# Side-chain swaps in a nanobody against a DUF3299 protein

The target is a DUF3299 domain-containing protein from Planctomycetota.

Target sequence: MVESPVEAPVAEAPAETPPSRLSDQTFDDIKFDIEPDAPFDRSMLTDKVRELDGERIRIRGYILPTAQQRGIKRFVLVRDNQECCFGPGAALYDCILVTMQEGETAEFSVRPVAVEGEFAIDEFVGPDGTTLAIYRLTGEAVE

Starting nanobody, numbered sequentially along the chain: EVQLVESGGGVVQPGGSLRLSCVASRIGNPFPLIAWYRQTPGNQRDWLATININNGTTYADSVKGRFTVSRDNAKNTVYLQMNSLRPEDTALYYCRDIIGLYWGQGTLVTVSS

Predicted starting complex, target first:
Amino acid sequence: MVESPVEAPVAEAPAETPPSRLSDQTFDDIKFDIEPDAPFDRSMLTDKVRELDGERIRIRGYILPTAQQRGIKRFVLVRDNQECCFGPGAALYDCILVTMQEGETAEFSVRPVAVEGEFAIDEFVGPDGTTLAIYRLTGEAVE
Amino acid sequence: EVQLVESGGGVVQPGGSLRLSCVASRIGNPFPLIAWYRQTPGNQRDWLATININNGTTYADSVKGRFTVSRDNAKNTVYLQMNSLRPEDTALYYCRDIIGLYWGQGTLVTVSS
Repeated sequence: MVESPVEAPVAEAPAETPPSRLSDQTFDDIKFDIEPDAPFDRSMLTDKVRELDGERIRIRGYILPTAQQRGIKRFVLVRDNQECCFGPGAALYDCILVTMQEGETAEFSVRPVAVEGEFAIDEFVGPDGTTLAIYRLTGEAVE
Repeated sequence: EVQLVESGGGVVQPGGSLRLSCVASRIGNPFPLIAWYRQTPGNQRDWLATININNGTTYADSVKGRFTVSRDNAKNTVYLQMNSLRPEDTALYYCRDIIGLYWGQGTLVTVSS
């Protein structure tokens, strides 16, 4: 049974957007082959990942803690509570840098959460010049 | 309610040492990426050092060999050990949660004879 986005019997407006569709994704869907310690290059991405760029997705993972427990605007979502996202041999595809859209925030939880929003392939480079993340999500909701 | 708090600043003579602390008041999981910056009047904040969740560290060339960043995850504390201090190290020192985009309020270090 396909559970497409809720489509109320509404589609009469000349509105440029019907209700946005969310596709369910997992971290397995955004994996790609990369040699340990190799610099990231966009050609390493799978066709699946490239097709997600700019699309709205829902993906589950764990919030890595920050200095703030509530009202969180920006955090990292990771595949597994034990994953390392920043260091030699870390899998760039196992973390997503989430920035909540204007007016929205997240609350820290030790349990897995689902984050919904627009996925993007966009490198985040740290102050030392190291690529820290390659996936972004503009968070619309955290459940 | 949770914030980064720097401490350990003060006045020290050239060649001296200070250890700065950055305390995250939140108990629990370690912060994944913390950096130290400093700022002099009229200038932008300069990056000094970064420590990741695995205790991997990187340093700006201006402080390599003199400054050491470390962490104590049980206390949610990051340290900056500053040795062989010079007058040009005089600045307001900040820690930052790089991922969460939070700054501490800063602690003043003055290196003067």

All structures and outcomes here are predicted by a model, not measured in experiments.

## 1. Ile99 to Leu

The binder's Ile99, in CDR3, rests against target Phe75, Val76 and Phe86, and its backbone hydrogen-bonds to target Arg74. The Leu mutant is predicted to bind more weakly, so the starting design remains the running best.

Leu reaches target Phe124 but loses Phe75 and the Arg74 bond. The binder shifts, and its Asp97 no longer bonds to the backbone of target Ala67. Both side chains are hydrophobic and equal in size, so the position of the branch probably matters.

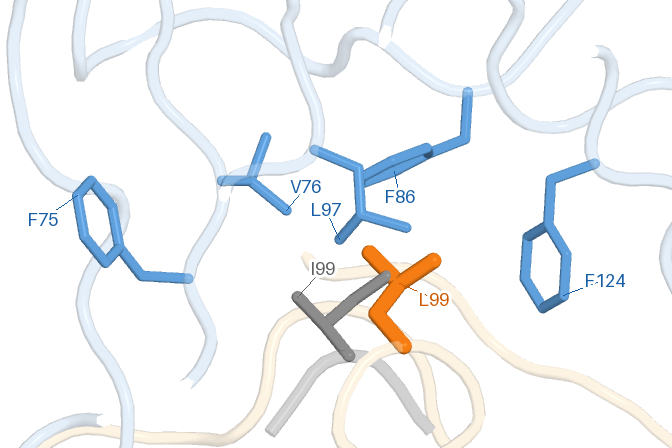
Ile99 (gray) to Leu (orange), with target Phe75, Val76, Phe86, Leu97 and Phe124 (blue). Here and below, any dashes link polar atoms that lie close in one sampled model; the discussion ignores those that don't recur across predictions.

## 2. Asn52 to Thr

Asn52, in CDR2, lies against target Phe86 and hydrogen-bonds to its backbone. The swap is computed to be favorable, and this mutant becomes the running best.

Thr preserves both interactions and adds target Gly87. Binder Asn54 also gains a bond to the backbone of target Pro88, and binder Ile99 reaches target Phe124. The compact Thr may let CDR2 sit closer while still supplying a polar group.

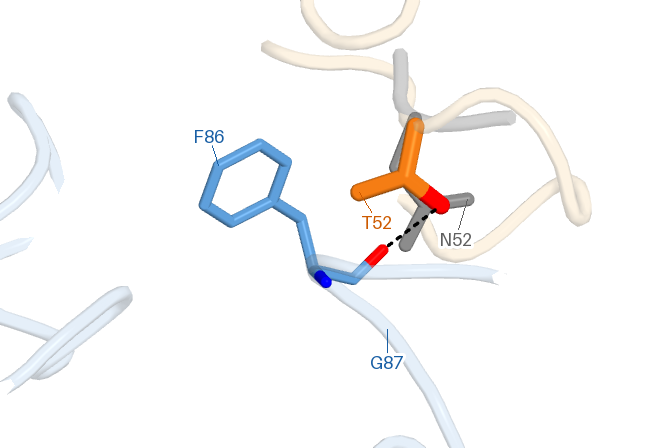
Asn52 to Thr, beside target Phe86 and Gly87.

## 3. Asn29 to Thr, Pro30 to Val, Tyr102 to Asn

In CDR1, Asn29 contacts target Pro65, which Pro30 only grazes. Tyr102, in CDR3, covers target Ala67 and Gln68 and hydrogen-bonds to the latter. This mutant is expected to be a weaker binder and is dropped.

Thr29 moves to target Ala67 and Val30 meets Pro65, but Asn102 finds no lasting partner. Binder Asp97 and Ile98 lose their bonds to target Ala67 and Arg74. Removing the Tyr ring may loosen CDR3, though the swaps cannot be separated.

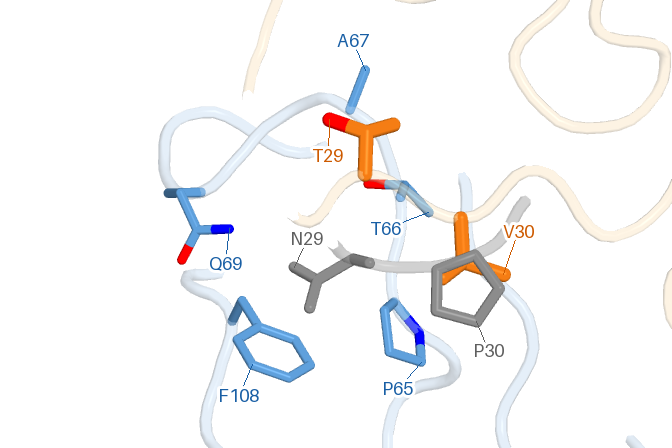
Asn29 to Thr and Pro30 to Val, near target Pro65, Thr66 and Ala67.

## 4. Asn29 to Tyr, Gly56 to Thr

Asn29 touches target Pro65, while Gly56, in CDR2, brushes target Pro88. Predicted binding is about the same, and the running best stands.

Tyr29 extends across target Pro65, Phe108 and Val110, a hydrophobic patch. Thr56 makes no sustained contact, and binder Thr52 and Asn54 lose their links to target Gly87 and Pro88. A gain in one loop may offset a loss in the other.

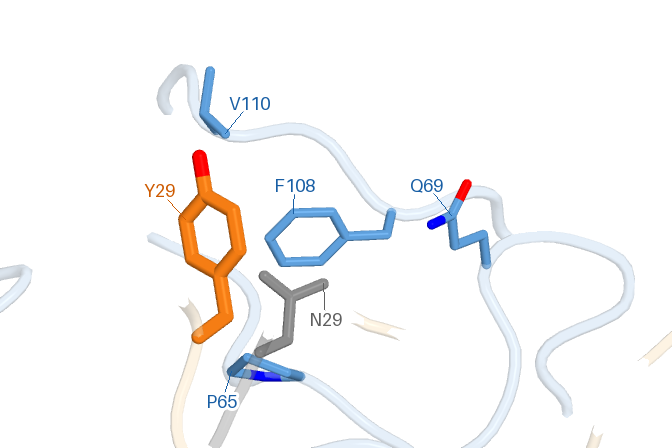
Asn29 to Tyr, with target Pro65, Gln69, Phe108 and Val110.

## 5. Ile27 to Ser, Pro32 to Glu

Within CDR1, Ile27 leans on target Gln69 and Pro32 on target Phe86. The pair is computed to be unfavorable and is not kept.

Ser27 hardly reaches target Thr66, and Glu32 brings a charge against hydrophobic target Leu64 and Phe86, which may be costly. CDR2 loses contacts with target Gly87 and Pro88, and binder Ile98 loses its bond to target Arg74.

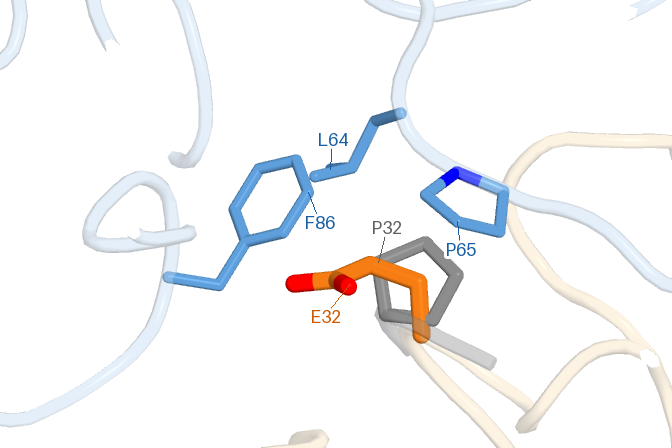
Pro32 to Glu, near target Leu64, Pro65 and Phe86.

## 6. Pro32 to Gly, Thr50 to Ile

Pro32 sits against target Phe86, and Thr50, in CDR2, skims target Pro127. Weaker binding is predicted, so neither swap is retained.

Ile50 settles onto target Pro127, but Gly32 has no stable contact. Binder Phe31 leaves target Thr66 and Ala67, and binder Ile98 again loses its bond to target Arg74. Exchanging rigid Pro for flexible Gly plausibly unsettles CDR1.

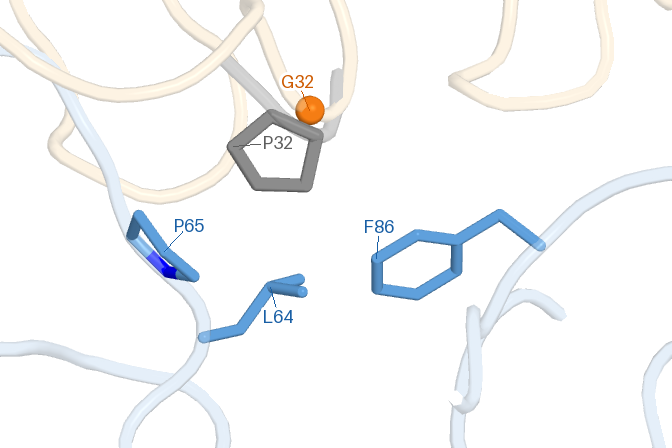
Pro32 to Gly, near target Leu64, Pro65 and Phe86.

## 7. Asn29 to Tyr, Phe31 to Ile

Asn29 meets target Pro65, and Phe31, also in CDR1, lies over target Thr66 and Ala67. This mutant is predicted to bind more tightly and takes over as the running best.

Tyr29 again spans target Pro65, Phe108 and Val110, while Ile31 maintains the contacts of Phe. The added hydrophobic coverage is a likely contributor, but neither swap is tested alone.

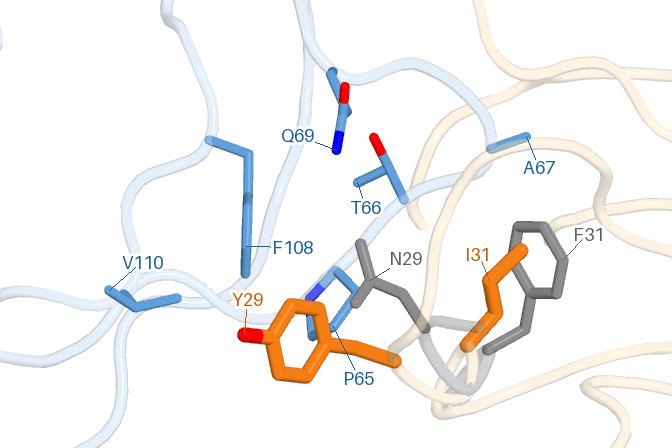
Asn29 to Tyr and Phe31 to Ile, with target Pro65, Thr66, Ala67, Phe108 and Val110.

## 8. Gly100 to Val, Leu101 to Pro, Tyr102 to Lys

In CDR3, Gly100 grazes target Thr66 and Arg74, Leu101 rests on Arg74, and Tyr102 covers target Thr66 through Gln68. The combination is computed to be unfavorable and is set aside.

Val100 reaches target Gln68, but Pro101 disengages and Lys102 scarcely makes contact. Binder Tyr29 gains bonds to target Thr66 and Gln69 while leaving Val110, and binder Ile99 loses target Phe86 and Phe124. The new bonds apparently cannot repay the lost packing.

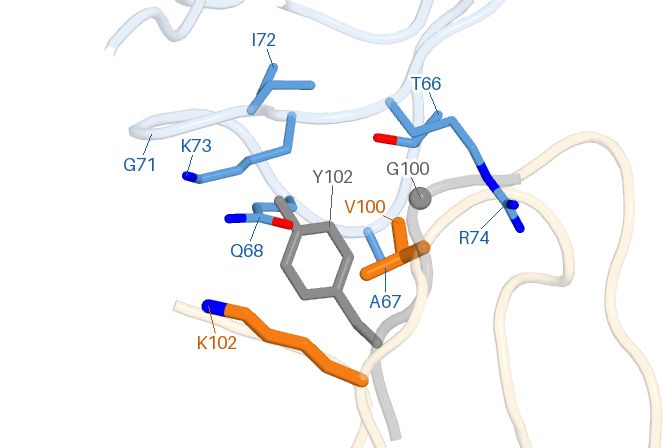
Gly100 to Val and Tyr102 to Lys, near target Thr66, Ala67, Gln68 and Arg74.

## 9. Gly100 to Asn, Leu101 to Tyr

Gly100 lies at the edge of target Thr66 and Arg74, with Leu101 against Arg74. The mutant is expected to be a much weaker binder and is discarded.

Asn100 contacts target Thr66, and Tyr101 both touches and hydrogen-bonds to target Arg74. However, binder Ile98 loses its backbone bond to Arg74, and binder Asp97 stops packing against target Ala67. The loop may need the small size or backbone freedom of Gly.

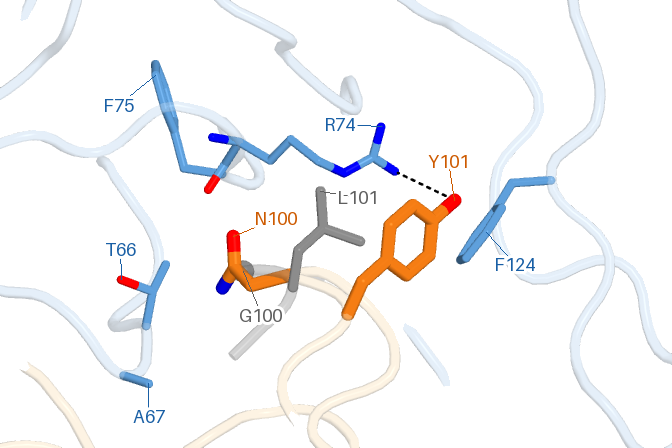
Gly100 to Asn and Leu101 to Tyr, around target Thr66, Ala67 and Arg74.

## 10. Gly100 to Leu, Leu101 to Glu

Again, Gly100 lightly touches target Thr66 and Arg74, and Leu101 lies along Arg74. Binding is predicted to be far weaker, leaving the running best unchanged.

Leu100 presses on target Thr66, Arg74 and Phe75, while Glu101 hardly meets Arg74 despite their opposite charges. The binder shifts, and its Tyr29 leaves target Phe108 and Val110. Crowding at position 100 would fit all three mutants there, although each also replaces Leu101.

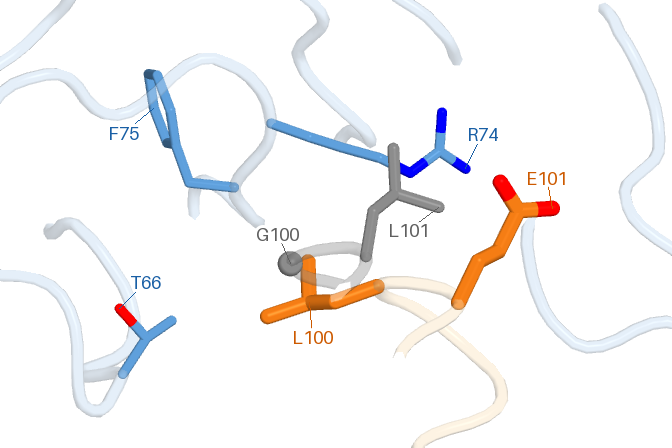
Gly100 to Leu and Leu101 to Glu, with target Thr66, Arg74 and Phe75.

## 11. Thr58 to Asp, Ile98 to Leu

Thr58, in CDR2, touches and hydrogen-bonds to target Asp128. Ile98 contacts target Phe124 and Pro127, with a backbone bond to target Arg74. These swaps are computed to be unfavorable and are not carried forward.

Asp58 replaces the hydrogen bond with a negative charge beside target Asp128. Leu98 retains target Arg74 and Pro127 but loses Phe124. Repulsion, poorer packing or both could be responsible.

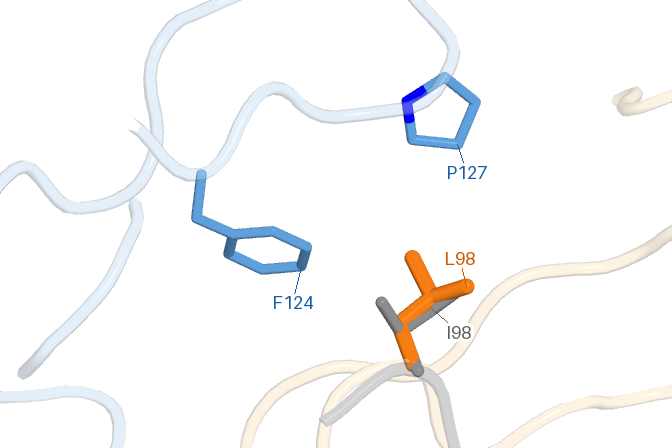
Ile98 to Leu, beside target Phe124 and Pro127.

## 12. Ile31 to Leu, Thr58 to Asn

Ile31 covers target Thr66 and Ala67, and Thr58 bonds to target Asp128. Expected binding is essentially unchanged, so the running best stays.

Leu31 keeps both contacts and adds target Pro65. Asn58 preserves the bond to target Asp128, suggesting that a neutral hydrogen-bond donor is what suits this position.

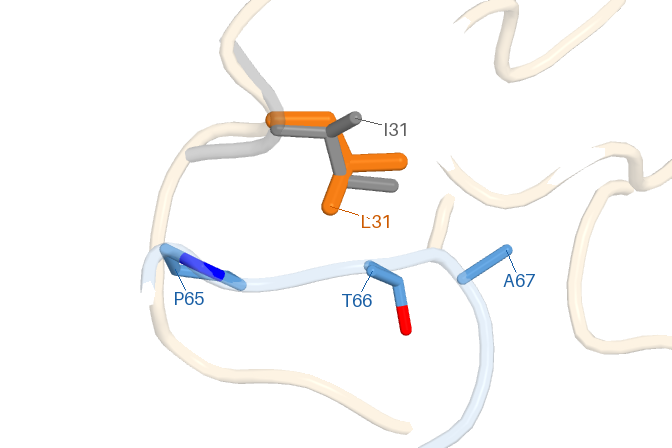
Ile31 to Leu, with target Pro65, Thr66 and Ala67.

## 13. Ile53 to Val, Asn55 to His, Gly56 to Tyr

In CDR2, Ile53 brushes target Cys84 and Cys85, while Asn55 and Gly56 have no consistent partners. This mutant is expected to be a stronger binder and becomes the running best.

Val53 and His55 add no contacts, but Tyr56 lies on target Gly87 and Pro88, and binder Leu33 gains target Leu132. Aromatic rings often stack well on Pro, offering surface that the earlier Thr56 lacks. Even so, no mutant isolates this swap.

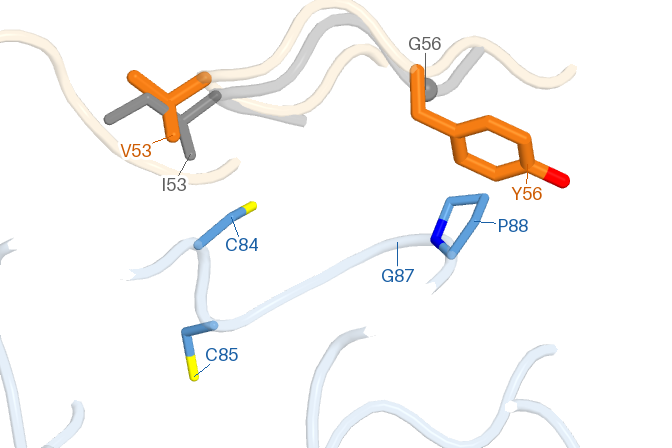
Gly56 to Tyr and Ile53 to Val, near target Cys84, Cys85, Gly87 and Pro88.

## 14. Ile27 to Thr

Ile27 now contacts target Ala67 and Gln69. The swap is computed to be roughly neutral and is not adopted.

Thr only skims target Thr66 and Gln69, so the packing of Ile27 probably contributes little.

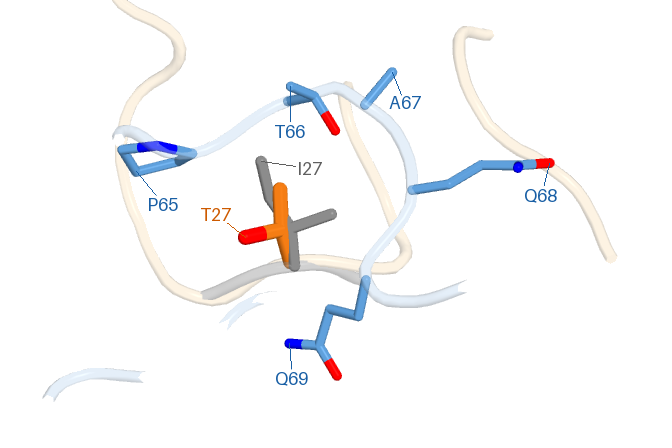
Ile27 to Thr, near target Thr66, Ala67 and Gln69.

## 15. Pro32 to Arg

Pro32 nestles against target Leu64, Pro65 and Phe86. The Arg mutant is predicted to bind more weakly, and Pro stays.

Arg keeps target Leu64 and Phe86 but loses Pro65, and binder Asn54 leaves target Cys84. Together with the Glu and Gly mutants, this suggests that the site prefers a rigid, nonpolar residue.

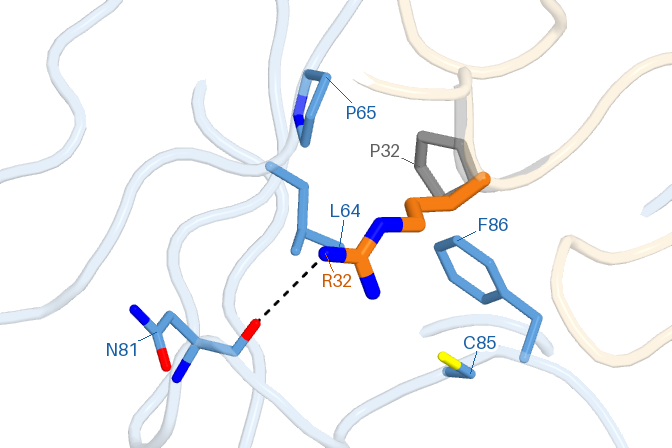
Pro32 to Arg, with target Leu64, Pro65 and Phe86.

## What the target wants from a binder

The best design overall is mutant 13, carrying Tyr29, Ile31, Thr52, Val53, His55 and Tyr56. It is predicted to bind far more tightly than the starting nanobody, with a confidently modelled interface.

Final sequence: EVQLVESGGGVVQPGGSLRLSCVASRIGYPIPLIAWYRQTPGNQRDWLATITVNHYTTYADSVKGRFTVSRDNAKNTVYLQMNSLRPEDTALYYCRDIIGLYWGQGTLVTVSS

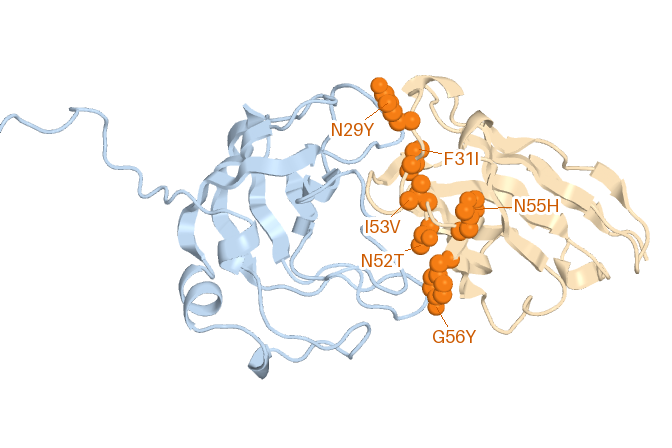
The final complex, with the target pale blue, the binder pale orange and side chains that differ from the start as orange spheres.

In CDR3, the predictions favor Ile98 and Ile99, whose backbones bond to target Arg74 while their side chains cover the hydrophobic surface around target Val76, Phe86 and Phe124. They also favor keeping Gly100, Leu101 and Tyr102, along with the bond from binder Asp97 to target Ala67.

In CDR1, the favored design places aromatic Tyr29 over target Pro65, Phe108 and Val110, an aliphatic residue at binder position 31, and rigid Pro32 against target Leu64 and Phe86. In CDR2, it has compact Thr52 beside target Phe86, aromatic Tyr56 on target Pro88, and a neutral donor at binder position 58 for target Asp128.

The predictions argue against Leu at binder position 99, charge or flexibility at 32, a negative charge facing target Asp128, and remodelling binder residues 100 to 102, even when that creates new hydrogen bonds.